Q: The target is dihydrofolate synthase from Euryarchaeota, or possibly one domain of it: MTSPSVVLLGMSRKADLKATLEPVVSAFSEGDRFPRVVLTEPKSGRNPAVSVDELSEVMRSMGVRQPTTIEKAPERAFEMAGGLAREIDAELLVIGSVYLVGDLLEYVVERNGLELWDELMAH

The starting binder is this nanobody: QVQLQESGGGLVQAGGSLRLSCAASGSISSIKLIGWYRQAPGKEREQVAGILGRRILIYADSVKGRFTISRDNDTVYLQMNSLKPEDTAVYYCAAYTDLRGYLSGDANYWGQGTQVTVSS

Folding the sequences together gives this model.
């Protein structure tokens, strides 16, 4: 039995964004509860992130009809996605560039994200 | 002091599956993140998946939908499905007690690596 999921997604610029996202979108469409998706823009990388508008458009073009929340700032996106995960007792899936993960870990270590971290890890 | 021991590598045909295990022992209470990395010949080592604590699952975009990370007590698993020849690499388990090293790939502890070879 699959636990519900919240997905935090942010990507570095790719030549074929649709091809990169297709496995992710397909996984969300098959057999599981549809996840809540939060889109963000990693800020740690050398190249600009894929904009949340472009991500949203590509996902919509691939058939994603469910709510997609947009929050450009990774730390606020983490607060939103983590809060949703706690609210529905879901796993938080962080998908995308390594720079997104770096932004999150910096937030967790340096800021009040530690409280949210503790809540998500307590179970 | 933490010890990490990988197992589960081997030779598999394209389309097949393998499950890697990373058993952590020693002073493991300080571990905040355990991750899987891979390095193919001539390529940079790359992050594949990680588990932060128990419930935050991290995936590289190239493997999501095919690979699943999970944890049972002190053992972290990487289930690899629909394997492709390009997944051929040495897979390393890594543990972080200091998350500041994550972006630079400076894990505090590394396993010895396990070879995964996917043939056509």
């Amino acid at each position: 039995m699959t636990s519900p999921s919240v997905v935090l997604l942010g990507m570095s610029r790719k030549a074929d964004l649709k091809a990169t996202l297709e496995p992710v979108v397909s996984a969300f469409s098959e057999g599981d509860r549809f996840p809540r998706v939060v889109l963000t823009e990693p800020k740690s990388g050398r190249n600009p992130a894929v904009s949340v508008d472009e991500l949203s458009e590509v996902m919509r073009s691939m058939g994603v009809r469910q709510p997609t929340t947009i929050e450009k700032a990774p730390e606020r996106a983490f607060e939103m996605a983590g809060g949703l995960a706690r609210e529905i007792d879901a796993e938080l899936l962080v998908i995308g560039s390594v720079y997104l993960v770096g932004d999150l870990l910096e937030y967790v270590v340096e800021r009040n994200g530690l409280e949210l971290w503790d809540e998500l890890m307590a179970h | 002091q933490v010890q990490l021991q990988e197992s589960g590598g081997g030779l598999v045909q394209a389309g097949g599956s393998l499950r890697l295990s990373c058993a952590a022992s020693g002073s493991i209470s300080s571990i905040k993140l355990i991750g899987w990395y891979r390095q193919a010949p001539g390529k940079e080592r790359e992050q594949v998946a990680g588990i932060l604590g128990r419930r935050i699952l991290i995936y590289a975009d190239s493997v999501k939908g095919r690979f699943t990370i999970s944890r049972d007590n002190d053992t972290v698993y990487l289930q690899m499905n629909s394997l492709k020849p390009e997944d051929t690499a040495v897979y390393y388990c890594a543990a972080y007690t200091d998350l500041r090293g994550y972006l630079s790939g400076d894990a505090n502890y590394w396993g010895q690596g396990t070879q995964v070879t996917v043939s056509s």

A: All structures and binding outcomes discussed here are computed predictions, not experimental measurements.

Q: The first trial is I58H in the binder's CDR2, numbering sequentially along each chain. Does it hurt binding?

A: Yes, it hurts predicted binding badly. I58 rests against target V101, whereas histidine leaves the binder without a reliable pose. A polar ring may suit that nonpolar surface poorly. The starting design remains the template, the best design so far, on which each trial builds.

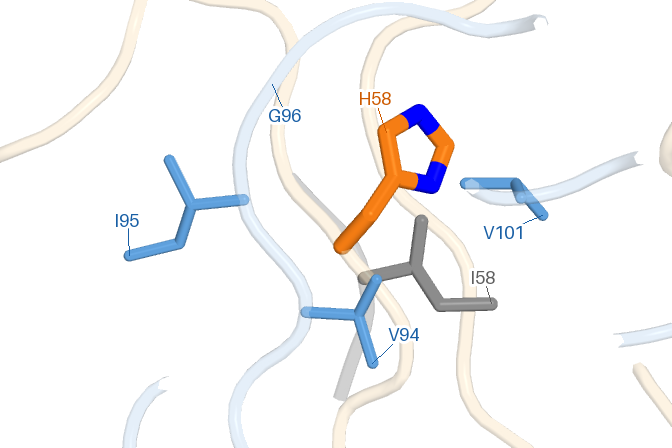
I58H, overlaid on the earlier pose near target V94, I95 and V101, with the old side chain gray, the new one orange and target residues blue. These views use one predicted model apiece and draw its polar contacts as dashes; the text counts only contacts that most of the models share.

Q: How would you rate I56T, also in CDR2?

A: Beneficial, most likely, according to the prediction. Isoleucine touches target L120, while the smaller, more polar threonine meets target L92. Binder K32, L52 and R54 also gain contacts with target W117, L120 and M121, respectively, so the benefit may lie in how the surrounding loops settle. I56T joins the template.

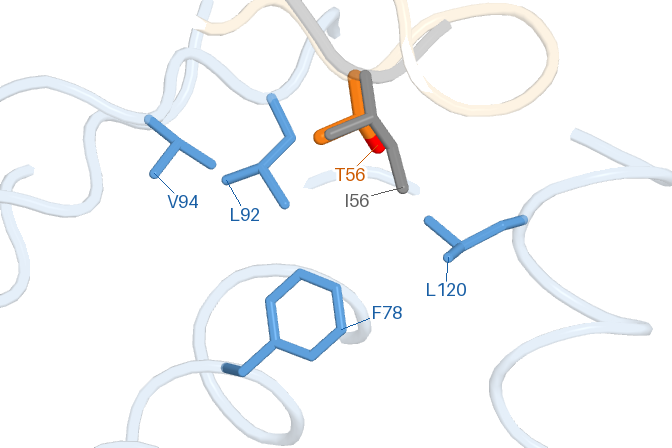
I56T beside target F78, L92, V94 and L120.

Q: Should I worry that L57N might wreck binding?

A: Yes, binding is predicted to worsen sharply. L57 lies against target L93 and hydrogen-bonds, backbone to backbone, with target L92 and V94. Asparagine gives no dependable pose. Although it has the same backbone groups, the pairing may need support from a more hydrophobic side chain. Leucine stays.

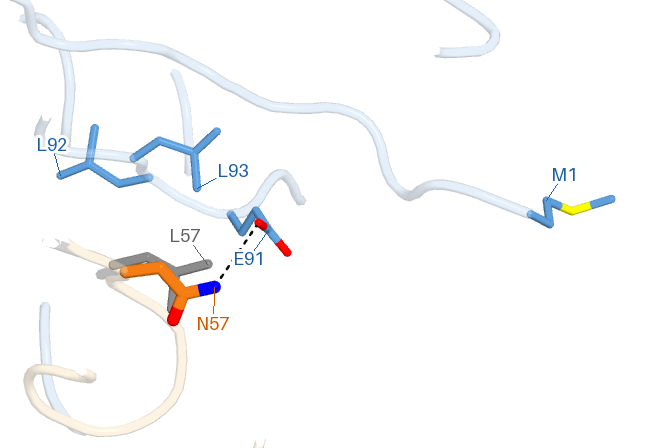
L57N with target E91, L92 and L93.

Q: Do L52F and R54Y together leave binding intact?

A: No, they severely impair modelled binding. In CDR2, L52 contacts target L105, W117 and L120, and R54 contacts target M121 and H123. With both aromatic rings, the binder cannot be placed reliably. Crowding or loss of charge could be responsible, but neither substitution is isolated. Both are dropped.

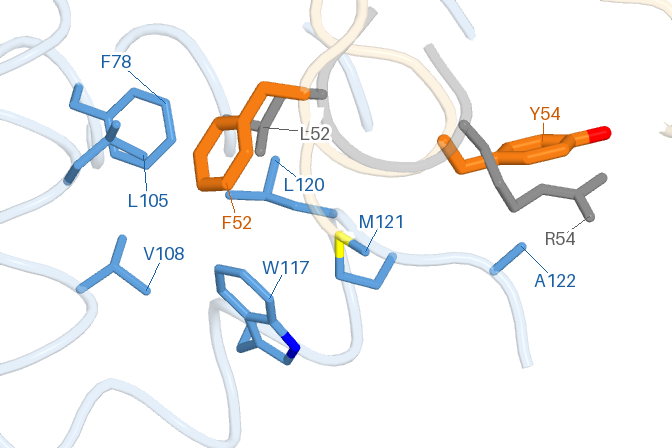
L52F and R54Y among target L105, W117, L120 and M121.

Q: Suppose someone swaps in K32I and R100I. Would that be an upgrade?

A: No, a large predicted downgrade. K32 in CDR1 leans on target W117, while R100 in CDR3 has no stable partner. The variant has no convincing bound arrangement. Branched isoleucine may be a poor replacement for lysine's long chain against tryptophan, but both positions also lose positive charge, so the cause is unresolved. The template stands.

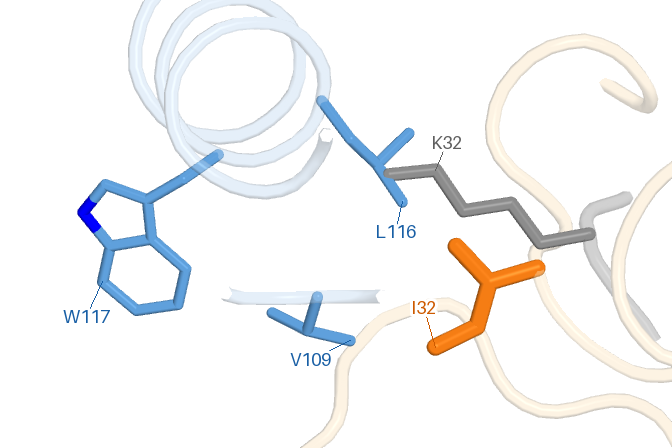
K32I near target V109, L116 and W117.

Q: Does R55V with Y102W cost us anything in binding?

A: No, the pair gains predicted binding. R55 in CDR2 has a salt bridge and hydrogen bond to target D89, a backbone bond to target L92, and packing against target A90, E91 and H123. Valine simply packs against that L92. In CDR3, tryptophan keeps tyrosine's contacts with target V101 and L105, though not V98.

The pose also shifts. Binder R54 takes over the salt bridge and backbone bond, binder L52 trades target L105 and L120 for M121, and binder K32 leaves target W117. The handover to R54 may explain why losing an arginine is affordable, though neither substitution can claim the gain alone. Both enter the template.

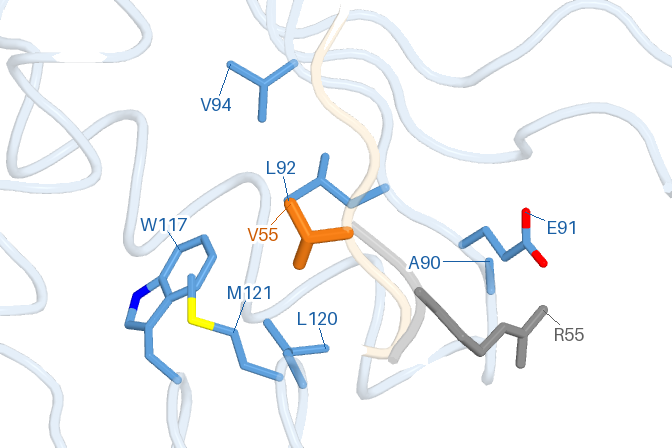
R55V with target A90, E91, L92 and M121.

Q: Does D98N in CDR3 hurt binding?

A: Yes, computed binding is weaker. Neither aspartate nor its neutral counterpart asparagine touches the target steadily, so the contacts do not explain the decline. The template keeps D98.

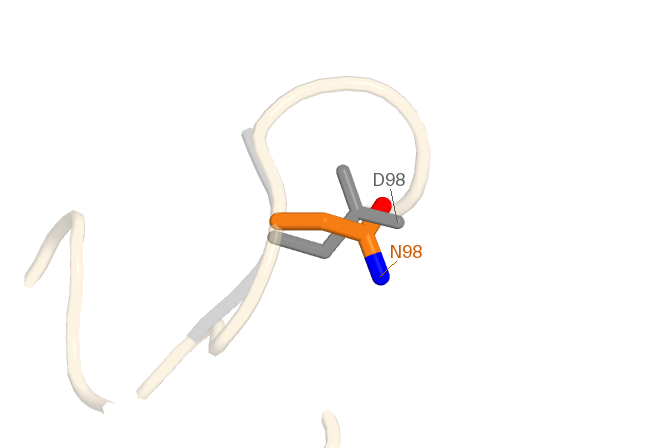
D98N, with no target residue close enough to draw.

Q: How would you rate G53D plus I58L?

A: Very harmful, the prediction suggests. In CDR2, G53 only grazes target L120, M121 and A122, and aspartate grazes target W117 instead. Leucine preserves I58's backbone bond to target V94 and its contact with target I95. Binder T68 and W102 gain contacts, but binder L52 loses target M121, and binder R54 loses a backbone bond to target L120. Replacing flexible glycine with a charged residue may distort the loop, though leucine could contribute. Neither is kept.

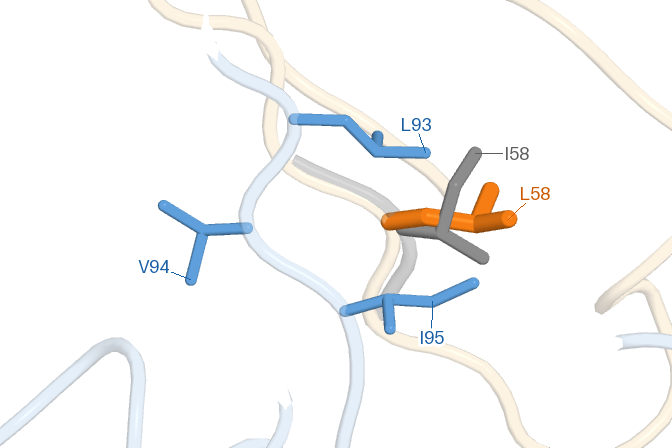
I58L alongside target L93, V94 and I95.

Q: I'm worried R54F with Y59H might wreck binding. Should I be?

A: Yes, predicted binding is far worse. R54 forms the salt bridge to target D89, hydrogen-bonds to the backbone of target A85 and A90, and pairs its own backbone with target L92 and L120. Y59 merely brushes target V98. The variant has no trustworthy pose. Phenylalanine cannot supply arginine's charge or side-chain hydrogen bonds, a plausible cause, although histidine's share is unknown. The template is unchanged.

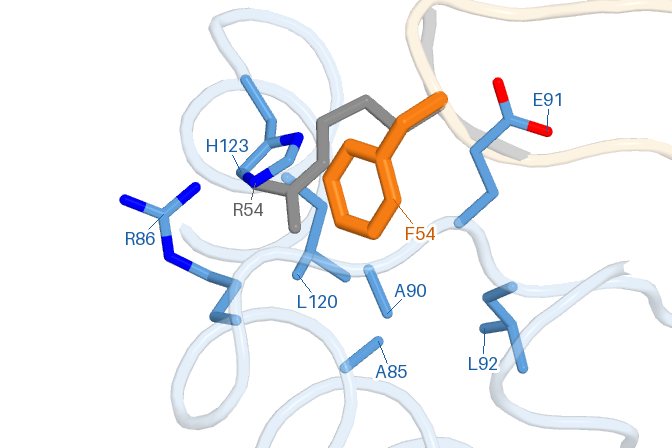
R54F amid target A85, A90, L92 and L120.

Q: Does Y59V leave binding intact?

A: Yes, and it is predicted to improve it. Where tyrosine only skims target V98, valine settles against target S97 and V98, suggesting that a compact side chain fits this loop-to-helix junction better. Binder I58 and R54 add hydrogen bonds to the backbone of target G96 and D89, respectively, and binder L33 reaches target L105. Binder I58 loses target I95, and binder K64 loses target V24. Y59V is carried forward.

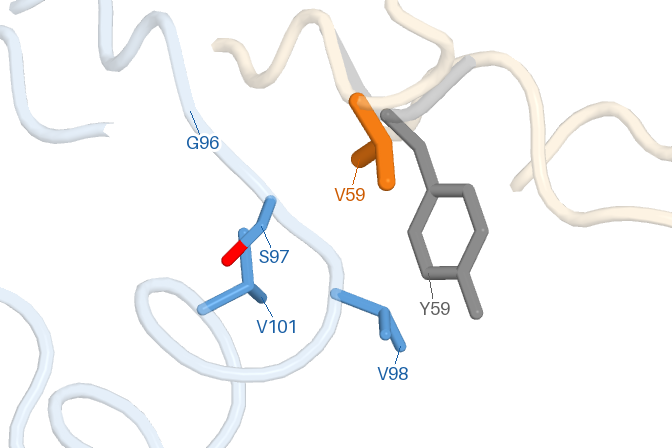
Y59V next to target G96, S97, V98 and V101.

Q: Suppose D98N goes into this newer template. Would that be an upgrade?

A: No, a steep downgrade in computed binding. Again, neither side chain has a steady target partner. Binder L103 gains target L105, while binder L33 loses it, binder R54 loses its bond to the target D89 backbone, and binder D61 leaves target T20. These indirect changes offer no clear explanation. D98N is set aside.

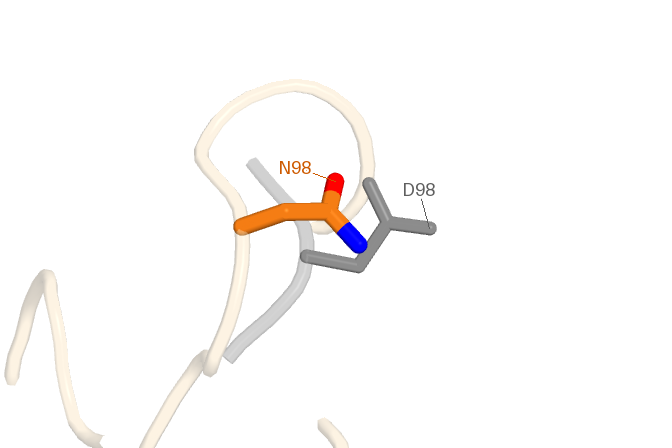
D98N, with the old binder overlaid on the new pose and no target residue near enough to show.

Q: Does R100G cost us anything?

A: No appreciable cost; predicted binding holds. R100 makes only glancing contact with target V109, glycine makes no steady contact, and binder L99 loses its hold on that valine too. This patch seems to contribute little in the current template. With no clear gain, arginine stays.

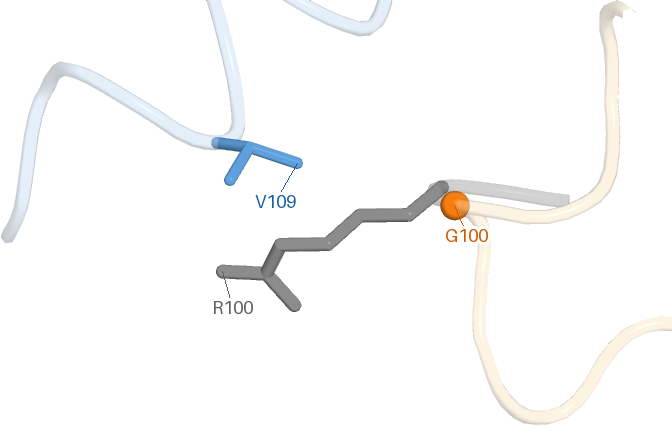
R100G near target V109.

Q: Do V55Y and I58Y hurt binding?

A: Yes, modelled binding suffers greatly. V55 sits against target L92 and M121, and I58 pairs with the backbone of target V94 and G96. With the tyrosines, no reliable pose emerges. Either ring, or both, may be too bulky to let the backbones stay close. Neither is retained.

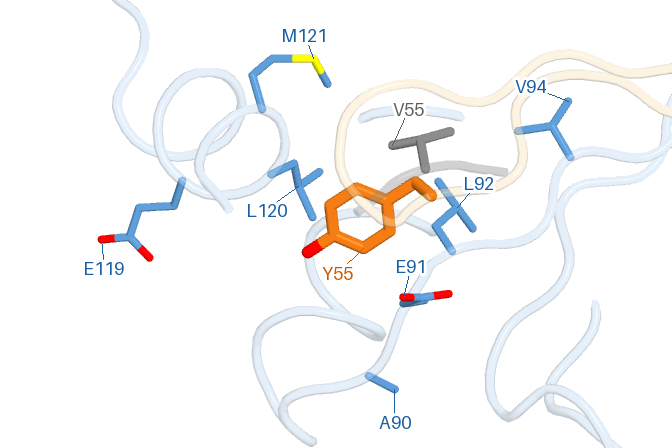
V55Y, overlaid on the earlier pose near target L92, V94, L120 and M121.

Q: How would you rate I58N on its own?

A: Harmful to predicted binding, most likely. Asparagine keeps the backbone bond to target V94 and touches target I95, but loses the bond to target G96. Elsewhere, binder K64 and L103 gain contacts while L33, R54 and D61 lose some. Isoleucine's hydrophobicity and preference for an extended backbone may support the pairing better. I58 stays.

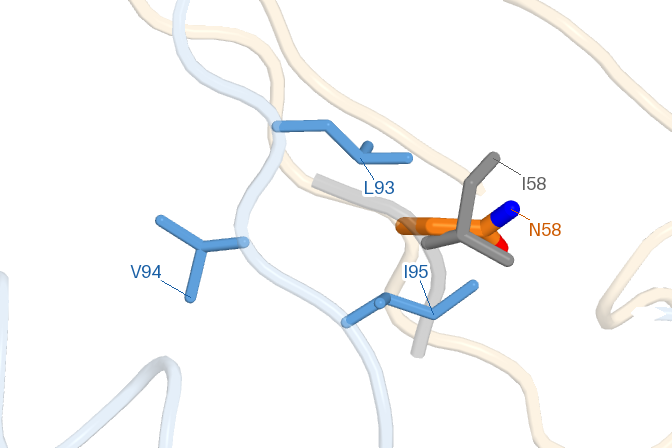
I58N beside target L93, V94 and I95.

Q: Should I worry about combining L57Y with D98N?

A: No, together they are expected to enhance binding. Tyrosine keeps L57's contacts with target V94 and V101, and binder position 98 still has no steady partner. Binder R54 gains a bond to the target A85 backbone, binder I58 regains target I95, and binder W102 reaches target G102.

The binder's L33, R54 and D61 contacts lost with D98N alone disappear here too, so those losses cannot by themselves explain the earlier decline. Since D98N alone is unfavorable, tyrosine probably supplies the gain, perhaps by covering the valines more broadly, but it is not tried separately. Both substitutions join the template.

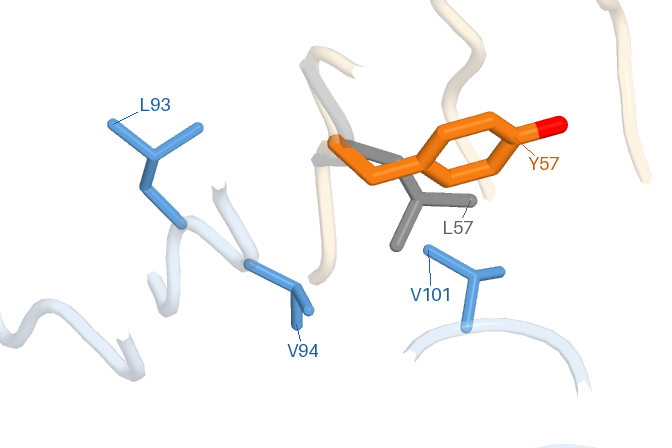
L57Y with target L93, V94 and V101.

Q: Do L52I and T56I leave binding intact?

A: Yes, predicted binding is essentially untouched. I52 keeps leucine's contact with target M121 and adds target L105. I56 keeps threonine's backbone bonds to target L92 and V94 and adds packing against target L93. Binder V55 and I58 gain contacts too, so extra contacts need not mean a better design. Threonine's earlier advantage may depend on the earlier pose. The template stays as it is.

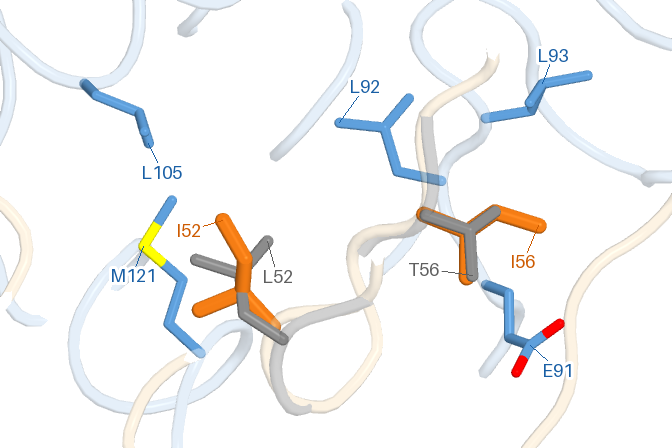
L52I and T56I near target L92, L93, L105 and M121.

Q: Which design is best overall?

A: The template carrying R55V, T56 from I56T, L57Y, Y59V, D98N and Y102W. It has a confidently modelled interface and is predicted to bind far better than the start: QVQLQESGGGLVQAGGSLRLSCAASGSISSIKLIGWYRQAPGKEREQVAGILGRVTYIVADSVKGRFTISRDNDTVYLQMNSLKPEDTAVYYCAAYTNLRGWLSGDANYWGQGTQVTVSS

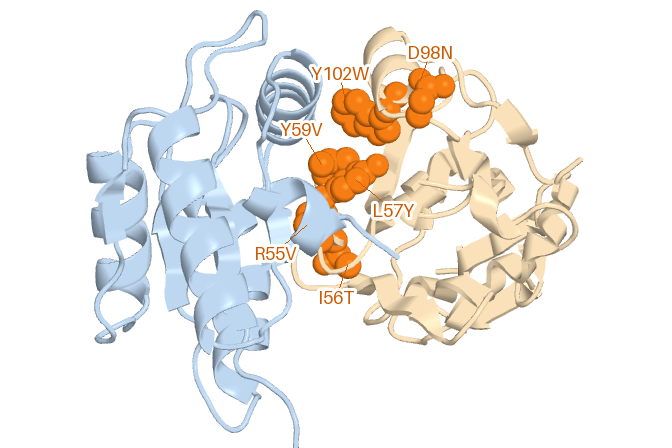
The final complex, with the target pale blue, the binder pale orange and side chains that differ from the start as orange spheres.

Q: What does this target want from a binder?

A: The predictions favor a CDR2 that pairs with the target's strand, with binder positions 54, 56 and 58 bonding to the backbone along target L92, V94 and G96. In the final pose, arginine suits position 54, reaching target D89 and nearby backbone oxygens. Compact hydrophobic residues suit 55, 58 and 59, tyrosine at 57 covers target V94 and V101, and 56 appears to accept threonine or isoleucine. In CDR3, large hydrophobic side chains, W102 and L103, cover the target helix from V98 to V109.

They argue against histidine or asparagine at binder position 58, asparagine at 57, and D98N without L57Y. Aromatics at 52, 54, 55 or 58, aspartate at 53, and K32I with R100I also look risky, though that evidence comes only from paired substitutions.